The target is a bacterial DUF2493 domain-containing protein.

Target sequence: MIIFFNGGLFLKILVSGSRYYKNYRKILSFLTRMKQKHSEVIVVEGGARGADTLARKACEKLNIKCKEYNANWEKYGRAAGPIRNQQMLDDNDDIEIVAIFHEELNKSKGTKDMLKRARKANKEIVKFN

Starting minibinder sequence: QEVLLTFLEFILIADEMSPDMSDETLDKLLDRVQEAVREHGGKMTMKDFMKVYDKFMEEERQQ

Here is the predicted structure of the unmutated complex.
Amino acid sequence: MIIFFNGGLFLKILVSGSRYYKNYRKILSFLTRMKQKHSEVIVVEGGARGADTLARKACEKLNIKCKEYNANWEKYGRAAGPIRNQQMLDDNDDIEIVAIFHEELNKSKGTKDMLKRARKANKEIVKFN
Amino acid sequence: QEVLLTFLEFILIADEMSPDMSDETLDKLLDRVQEAVREHGGKMTMKDFMKVYDKFMEEERQQ
Repeated sequence: MIIFFNGGLFLKILVSGSRYYKNYRKILSFLTRMKQKHSEVIVVEGGARGADTLARKACEKLNIKCKEYNANWEKYGRAAGPIRNQQMLDDNDDIEIVAIFHEELNKSKGTKDMLKRARKANKEIVKFN
Repeated sequence: QEVLLTFLEFILIADEMSPDMSDETLDKLLDRVQEAVREHGGKMTMKDFMKVYDKFMEEERQQ
């Protein structure tokens, strides 16, 4: 059987993390290395402050397609974050890596929720401080 | 140097060379580097990068 290559393989990464995460360089370096290894990278992120916003900024610098899923706080209140987190996974079953950027994981309910869902979906998880 | 490098490689190089640079200043440097790489047809040498870097750092010191 001949294996065909149609050009670059893409990698889809879900980025999540603390709303207080400040280490833009860690996110930028991670995504740069992923783009070096894969011809096309797509990032999915949740539109929150902190890690999500820094990931979007890094994607703009790197010319990486970024799919943003904003929580609807007005409609769902405190359930909006978990609903959005599940929507990202449901809409993107081809996510290969969930990258979690946090300083204190135990202090972020949203980040812990995303981690729990990623584990249930059997995704590869990488964590950064 | 004769080895041609891409913008992605220079992102990593600039980050490693300037660990204390603020995110805002790094972003400005990377914009300048990206423009220079584009002007060189998508790749440039480390020597070309250092000219951009040194000029940028001199300009930052004078602010």

All structures and binding outcomes described here are computational predictions, and none has been measured.

## Mutant 1: L26F

The swap L26F, in the binder's second helix, outperforms the starting design in silico. Both side chains lie against target R25, and the aromatic ring may offer the arginine a broader surface. Binder D15 loses its packing against R25, and binder P19 its backbone hydrogen bond to it. This mutant becomes the template, the best design so far, on which further swaps are made.

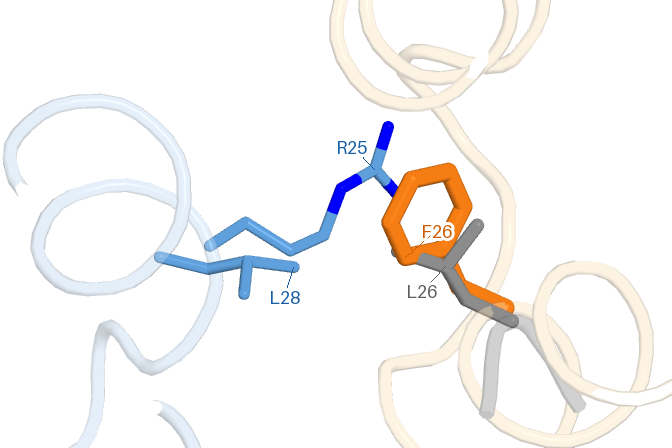
L26F beside target R25 and L28, with the old side chain in gray, the new one in orange and target residues in blue. Each close-up shows one of several predicted models, with close polar atoms joined by dashes; only those that persist from model to model count as bonds in the text.

## Mutant 2: D27W

D27W ranks far below the template and is discarded. In the second helix, binder D27 hydrogen-bonds to target Y24 and forms a salt bridge with target K61. The tryptophan cannot be placed reliably, so loss of those polar contacts is only a tentative explanation.

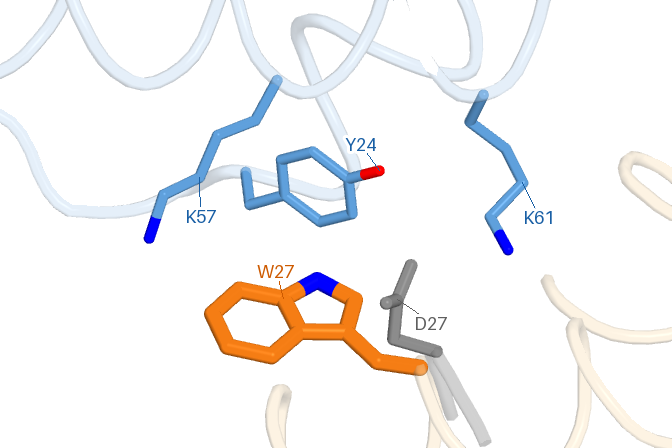
D27W with target Y24, K57 and K61.

## Mutant 3: L12F

L12F, in the first helix, is predicted to destabilize the complex. Phenylalanine keeps the leucine's contacts with target S29, T32 and R33 and also reaches Q36, but binder D15 loses its hydrogen bond to S29. The larger ring may disturb the neighboring fit, and leucine stays.

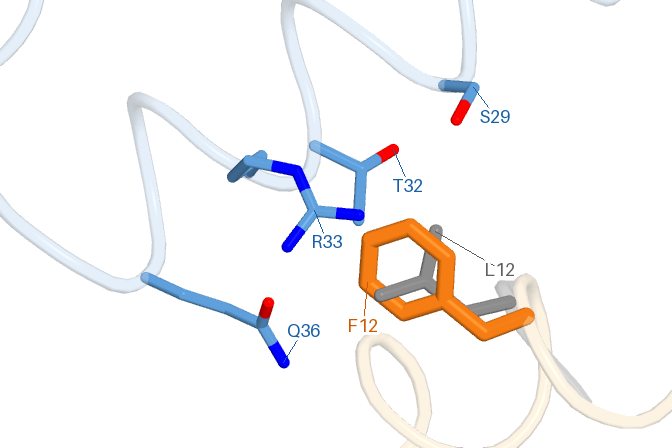
L12F among target S29, T32, R33 and Q36.

## Mutant 4: L12Q

With L12Q, the design ranks far lower and is set aside. Glutamine hydrogen-bonds to the backbone and side chain of target S29 and still touches T32, but leaves R33. The bond from binder D15 to S29 again disappears. New hydrogen bonds appear to be poor compensation for leucine's nonpolar packing.

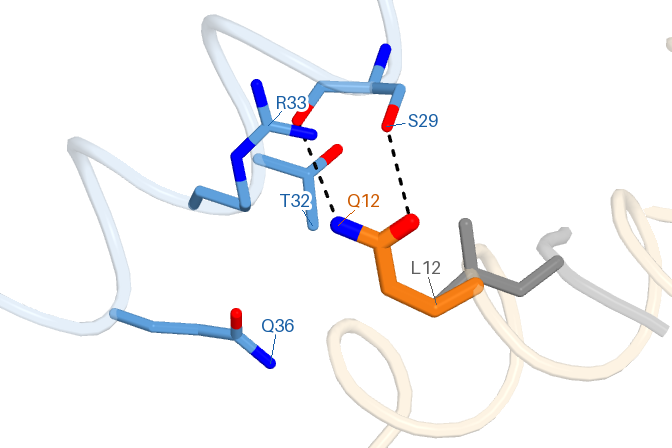
L12Q with target S29, T32, R33 and Q36.

## Mutant 5: F26H

F26H underperforms the template in silico by a wide margin. Histidine stays against target R25 and adds a hydrogen bond to it, while binder D27 loses its bond to target Y24 and binder L30 its contact with target K61. The site seems to prefer a nonpolar ring, and F26 is retained.

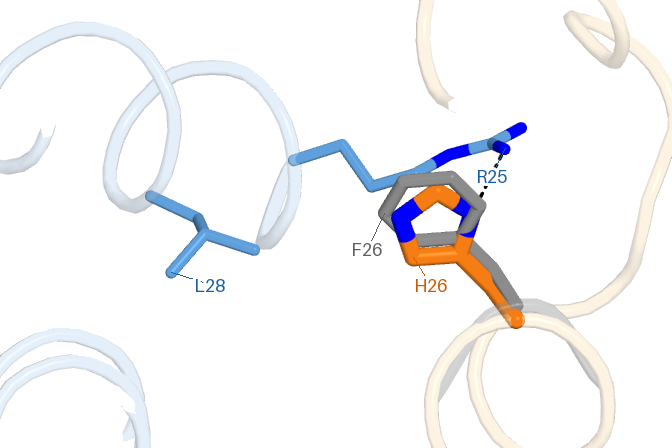
F26H next to target R25 and L28.

## Mutant 6: D15I

The first-helix swap D15I ranks higher than the template. Aspartate makes a salt bridge and a backbone hydrogen bond with target R25, plus a hydrogen bond to S29, whereas isoleucine rests against both residues. R25 gains a backbone hydrogen bond from binder S22 and a salt bridge with binder D23, although binder D27 loses its bond to target Y24. Position 15 can plausibly supply nonpolar packing because the arginine finds other polar partners. I15 joins F26 in the template.

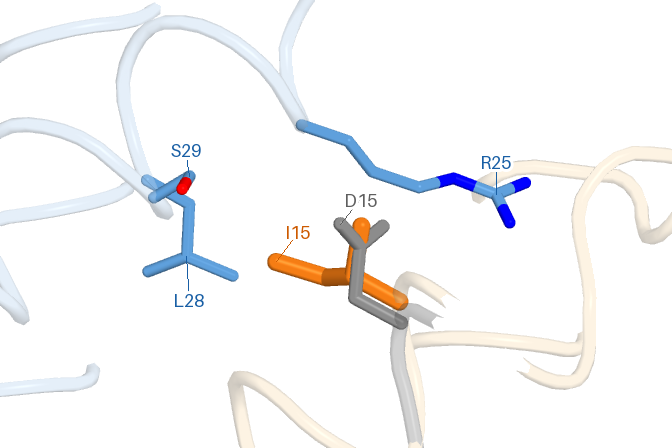
D15I with target R25, L28 and S29.

## Mutant 7: F7W and I15M

Together, F7W and I15M are predicted to destabilize the complex greatly, and neither is kept. In the first helix, binder F7 only grazes target K61, while tryptophan lies against it and hydrogen-bonds to its backbone. Methionine trades target R25 for L28 and keeps S29, which binder L12 no longer contacts. Reduced packing around R25 and S29 may contribute, but the two swaps cannot be separated.

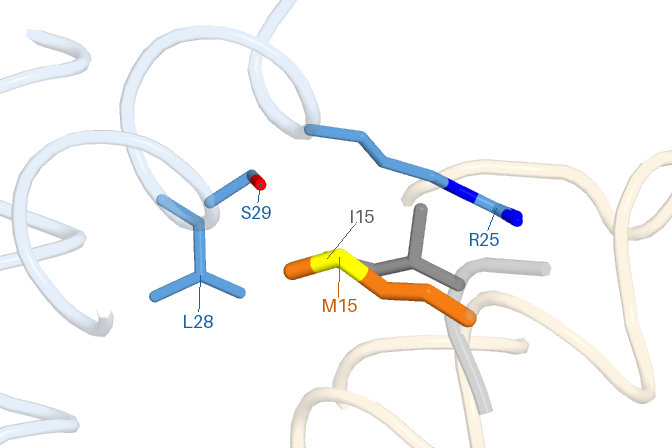
I15M beside target R25, L28 and S29.

## Mutant 8: L12R

L12R ranks far lower than the template and is dropped. Arginine touches target T32 and hydrogen-bonds to Q36, but gives up the leucine's contacts with S29 and R33. As with glutamine, a polar end seems ill suited to this patch, and positive charge near target R33 may add to the cost.

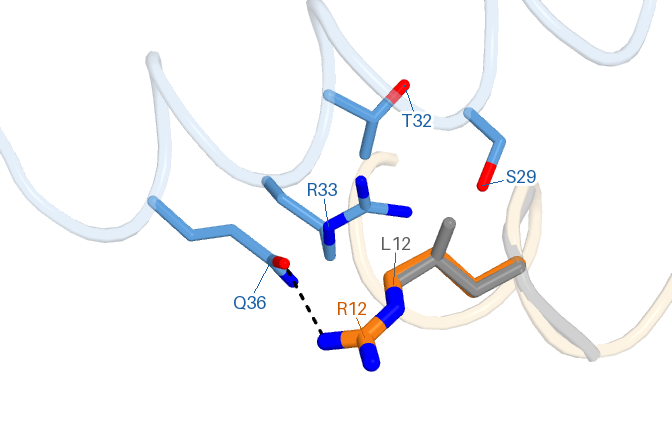
L12R among target S29, T32, R33 and Q36.

## Mutant 9: I15T

I15T underperforms in silico, so isoleucine remains. Threonine preserves the contact with target R25 but loses S29. It branches like isoleucine but is smaller and more polar, which suggests that branching alone is insufficient.

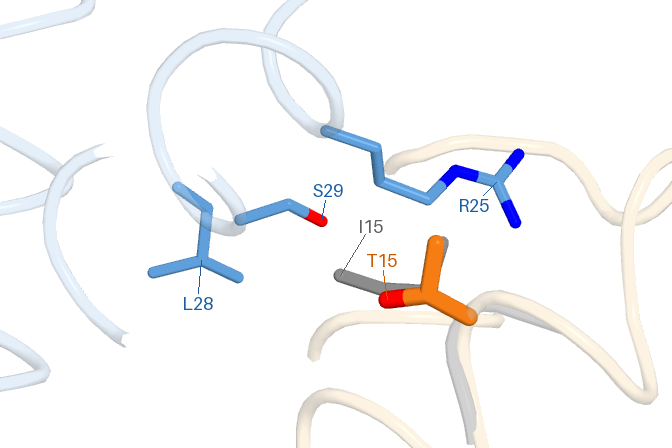
I15T with target R25, L28 and S29.

## Mutant 10: I11V

I11V leaves the ranking essentially unchanged. From the first helix, either side chain meets target L28 and T32, so the extra carbon of isoleucine appears dispensable. The template keeps I11.

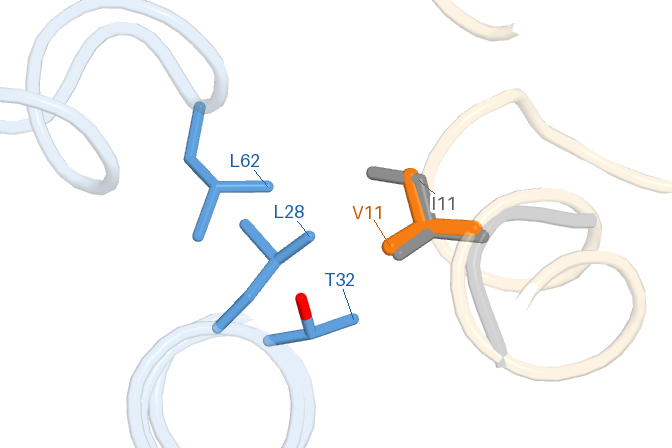
I11V near target L28, T32 and L62.

## Mutant 11: F7N and S22P

The mutant combining F7N and S22P ranks about level with the template and is not adopted. Asparagine makes no persistent target contact, where phenylalanine has only a glancing one with K61. In the binder's loop, proline loses the serine's backbone hydrogen bond to target R25 and merely brushes it. Neither original contact seems essential, although the swaps could offset each other.

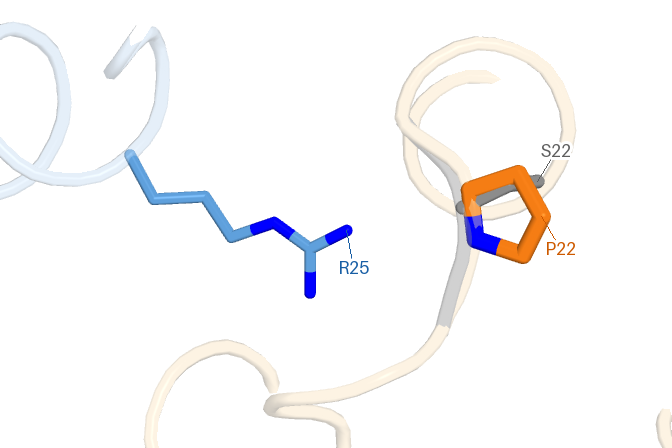
S22P beside target R25.

## Mutant 12: L8H and D23Y

L8H with D23Y strongly underperforms in silico, and both are discarded. In the first helix, histidine keeps target T32 and K35 but exchanges Q36 for L62. In the second, tyrosine keeps target Y24 and reaches K57, at the expense of the salt bridge with R25. Binder F26 gains target Y24, but binder I11 loses target T32, and binder S22 its backbone bond to R25. Either the missing salt bridge or the altered packing could be responsible.

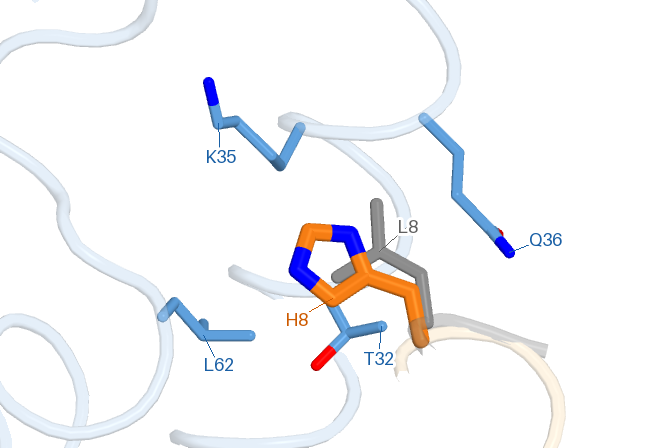
L8H with target T32, K35, Q36 and L62.

## Mutant 13: E9M

E9M makes no appreciable difference to the predicted stability of the complex. Glutamate and methionine both only skim target Q36 from the first helix, consistent with a position at the rim of the interface. The template is unchanged.

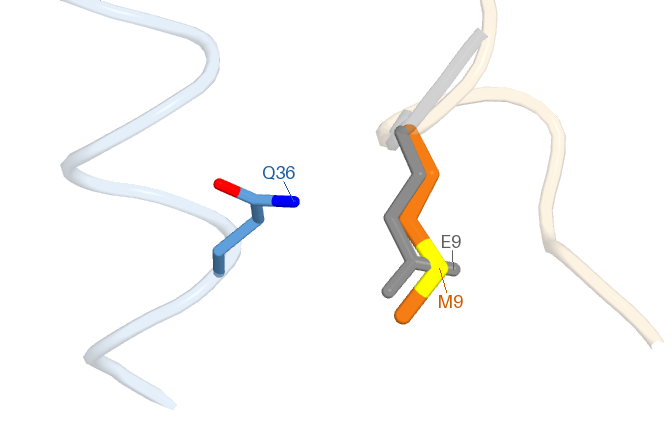
E9M next to target Q36.

## Mutant 14: E9D and D20G

The pair E9D and D20G is predicted to stabilize the complex, and both enter the template. The shorter aspartate hydrogen-bonds to target Q36, and binder F26 gains contact with target Y24. Binder position 20 has no lasting target contact before or after, though glycine may let the loop settle differently. Neither swap is tested alone, so neither can take the credit.

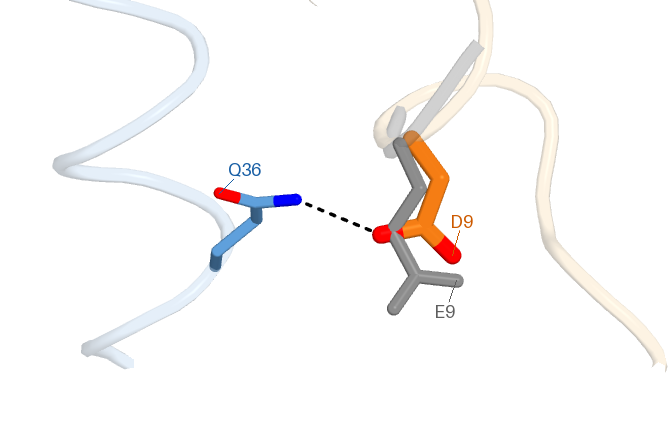
E9D beside target Q36.

## Mutant 15: I15L

I15L ranks lower than the new template and is not kept. Isoleucine now contacts target R25, L28 and S29, and leucine misses L28. Binder L12 also loses target S29, binder S18 its hydrogen bond to target R25, and binder F26 its contact with target Y24. Since the two side chains are isomers, shape probably accounts for the difference.

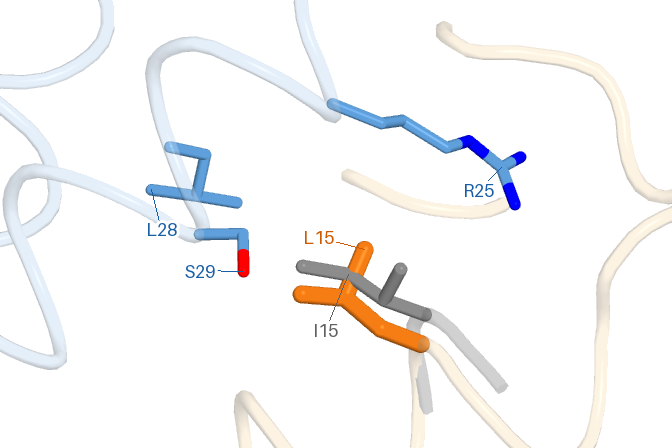
I15L with target R25, L28 and S29.

## Mutant 16: D31Q and Q34V

Combined, the second-helix swaps D31Q and Q34V underperform in silico and are left out. The salt bridge from binder D31 to target K61 gives way to a marginal touch, and valine lacks the faint K61 contact of binder Q34. The lost charge pair is the likelier cause, but it is not isolated.

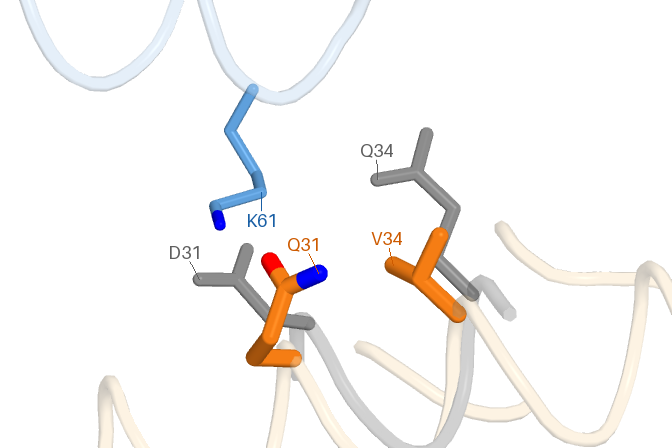
D31Q and Q34V with target K61.

## Final design

The best design carries E9D, D15I, D20G and L26F. It ranks far higher than the starting design, and its interface is predicted with confidence.

Final sequence: QEVLLTFLDFILIAIEMSPGMSDETFDKLLDRVQEAVREHGGKMTMKDFMKVYDKFMEEERQQ

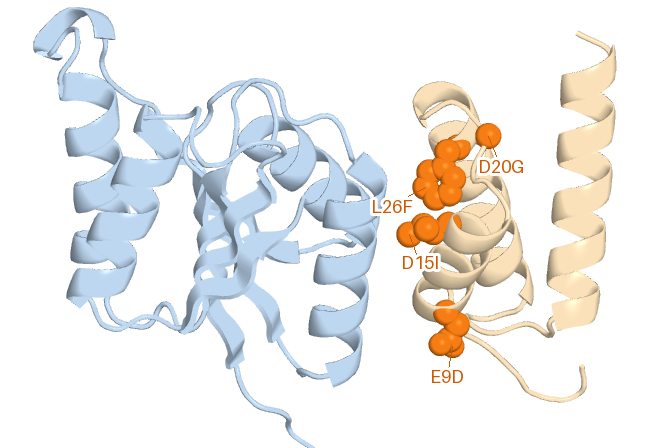
The whole final complex, with the target in pale blue, the binder in pale orange and side chains that differ from the start as orange spheres.

## What the predictions favor

The predictions favor a nonpolar face on the binder's first helix, with L8, I11, L12 and I15 covering the target helix from R25 to Q36. Among the residues tried, leucine is preferred at 12 and isoleucine at 15, while 11 also accepts valine. On the second helix, position 26 favors phenylalanine, which lies against target Y24, R25 and L28.

Polar contacts surround this core. Target R25 hydrogen-bonds with binder loop residues S18, M21 and S22 and pairs with binder D23. Target K61 pairs with binder D27 and D31 and is flanked by binder F7 and L30. These acidic residues appear worth keeping, although the evidence comes from double swaps and an uncertain pose. Binder D9, which reaches target Q36, is favored in combination with G20.

The swaps to avoid are polar, charged or aromatic residues at binder position 12, aspartate, threonine or leucine at 15, and histidine at 26. At 12 and 26, added hydrogen bonds are not predicted to make up for the loss of a well-fitting nonpolar side chain.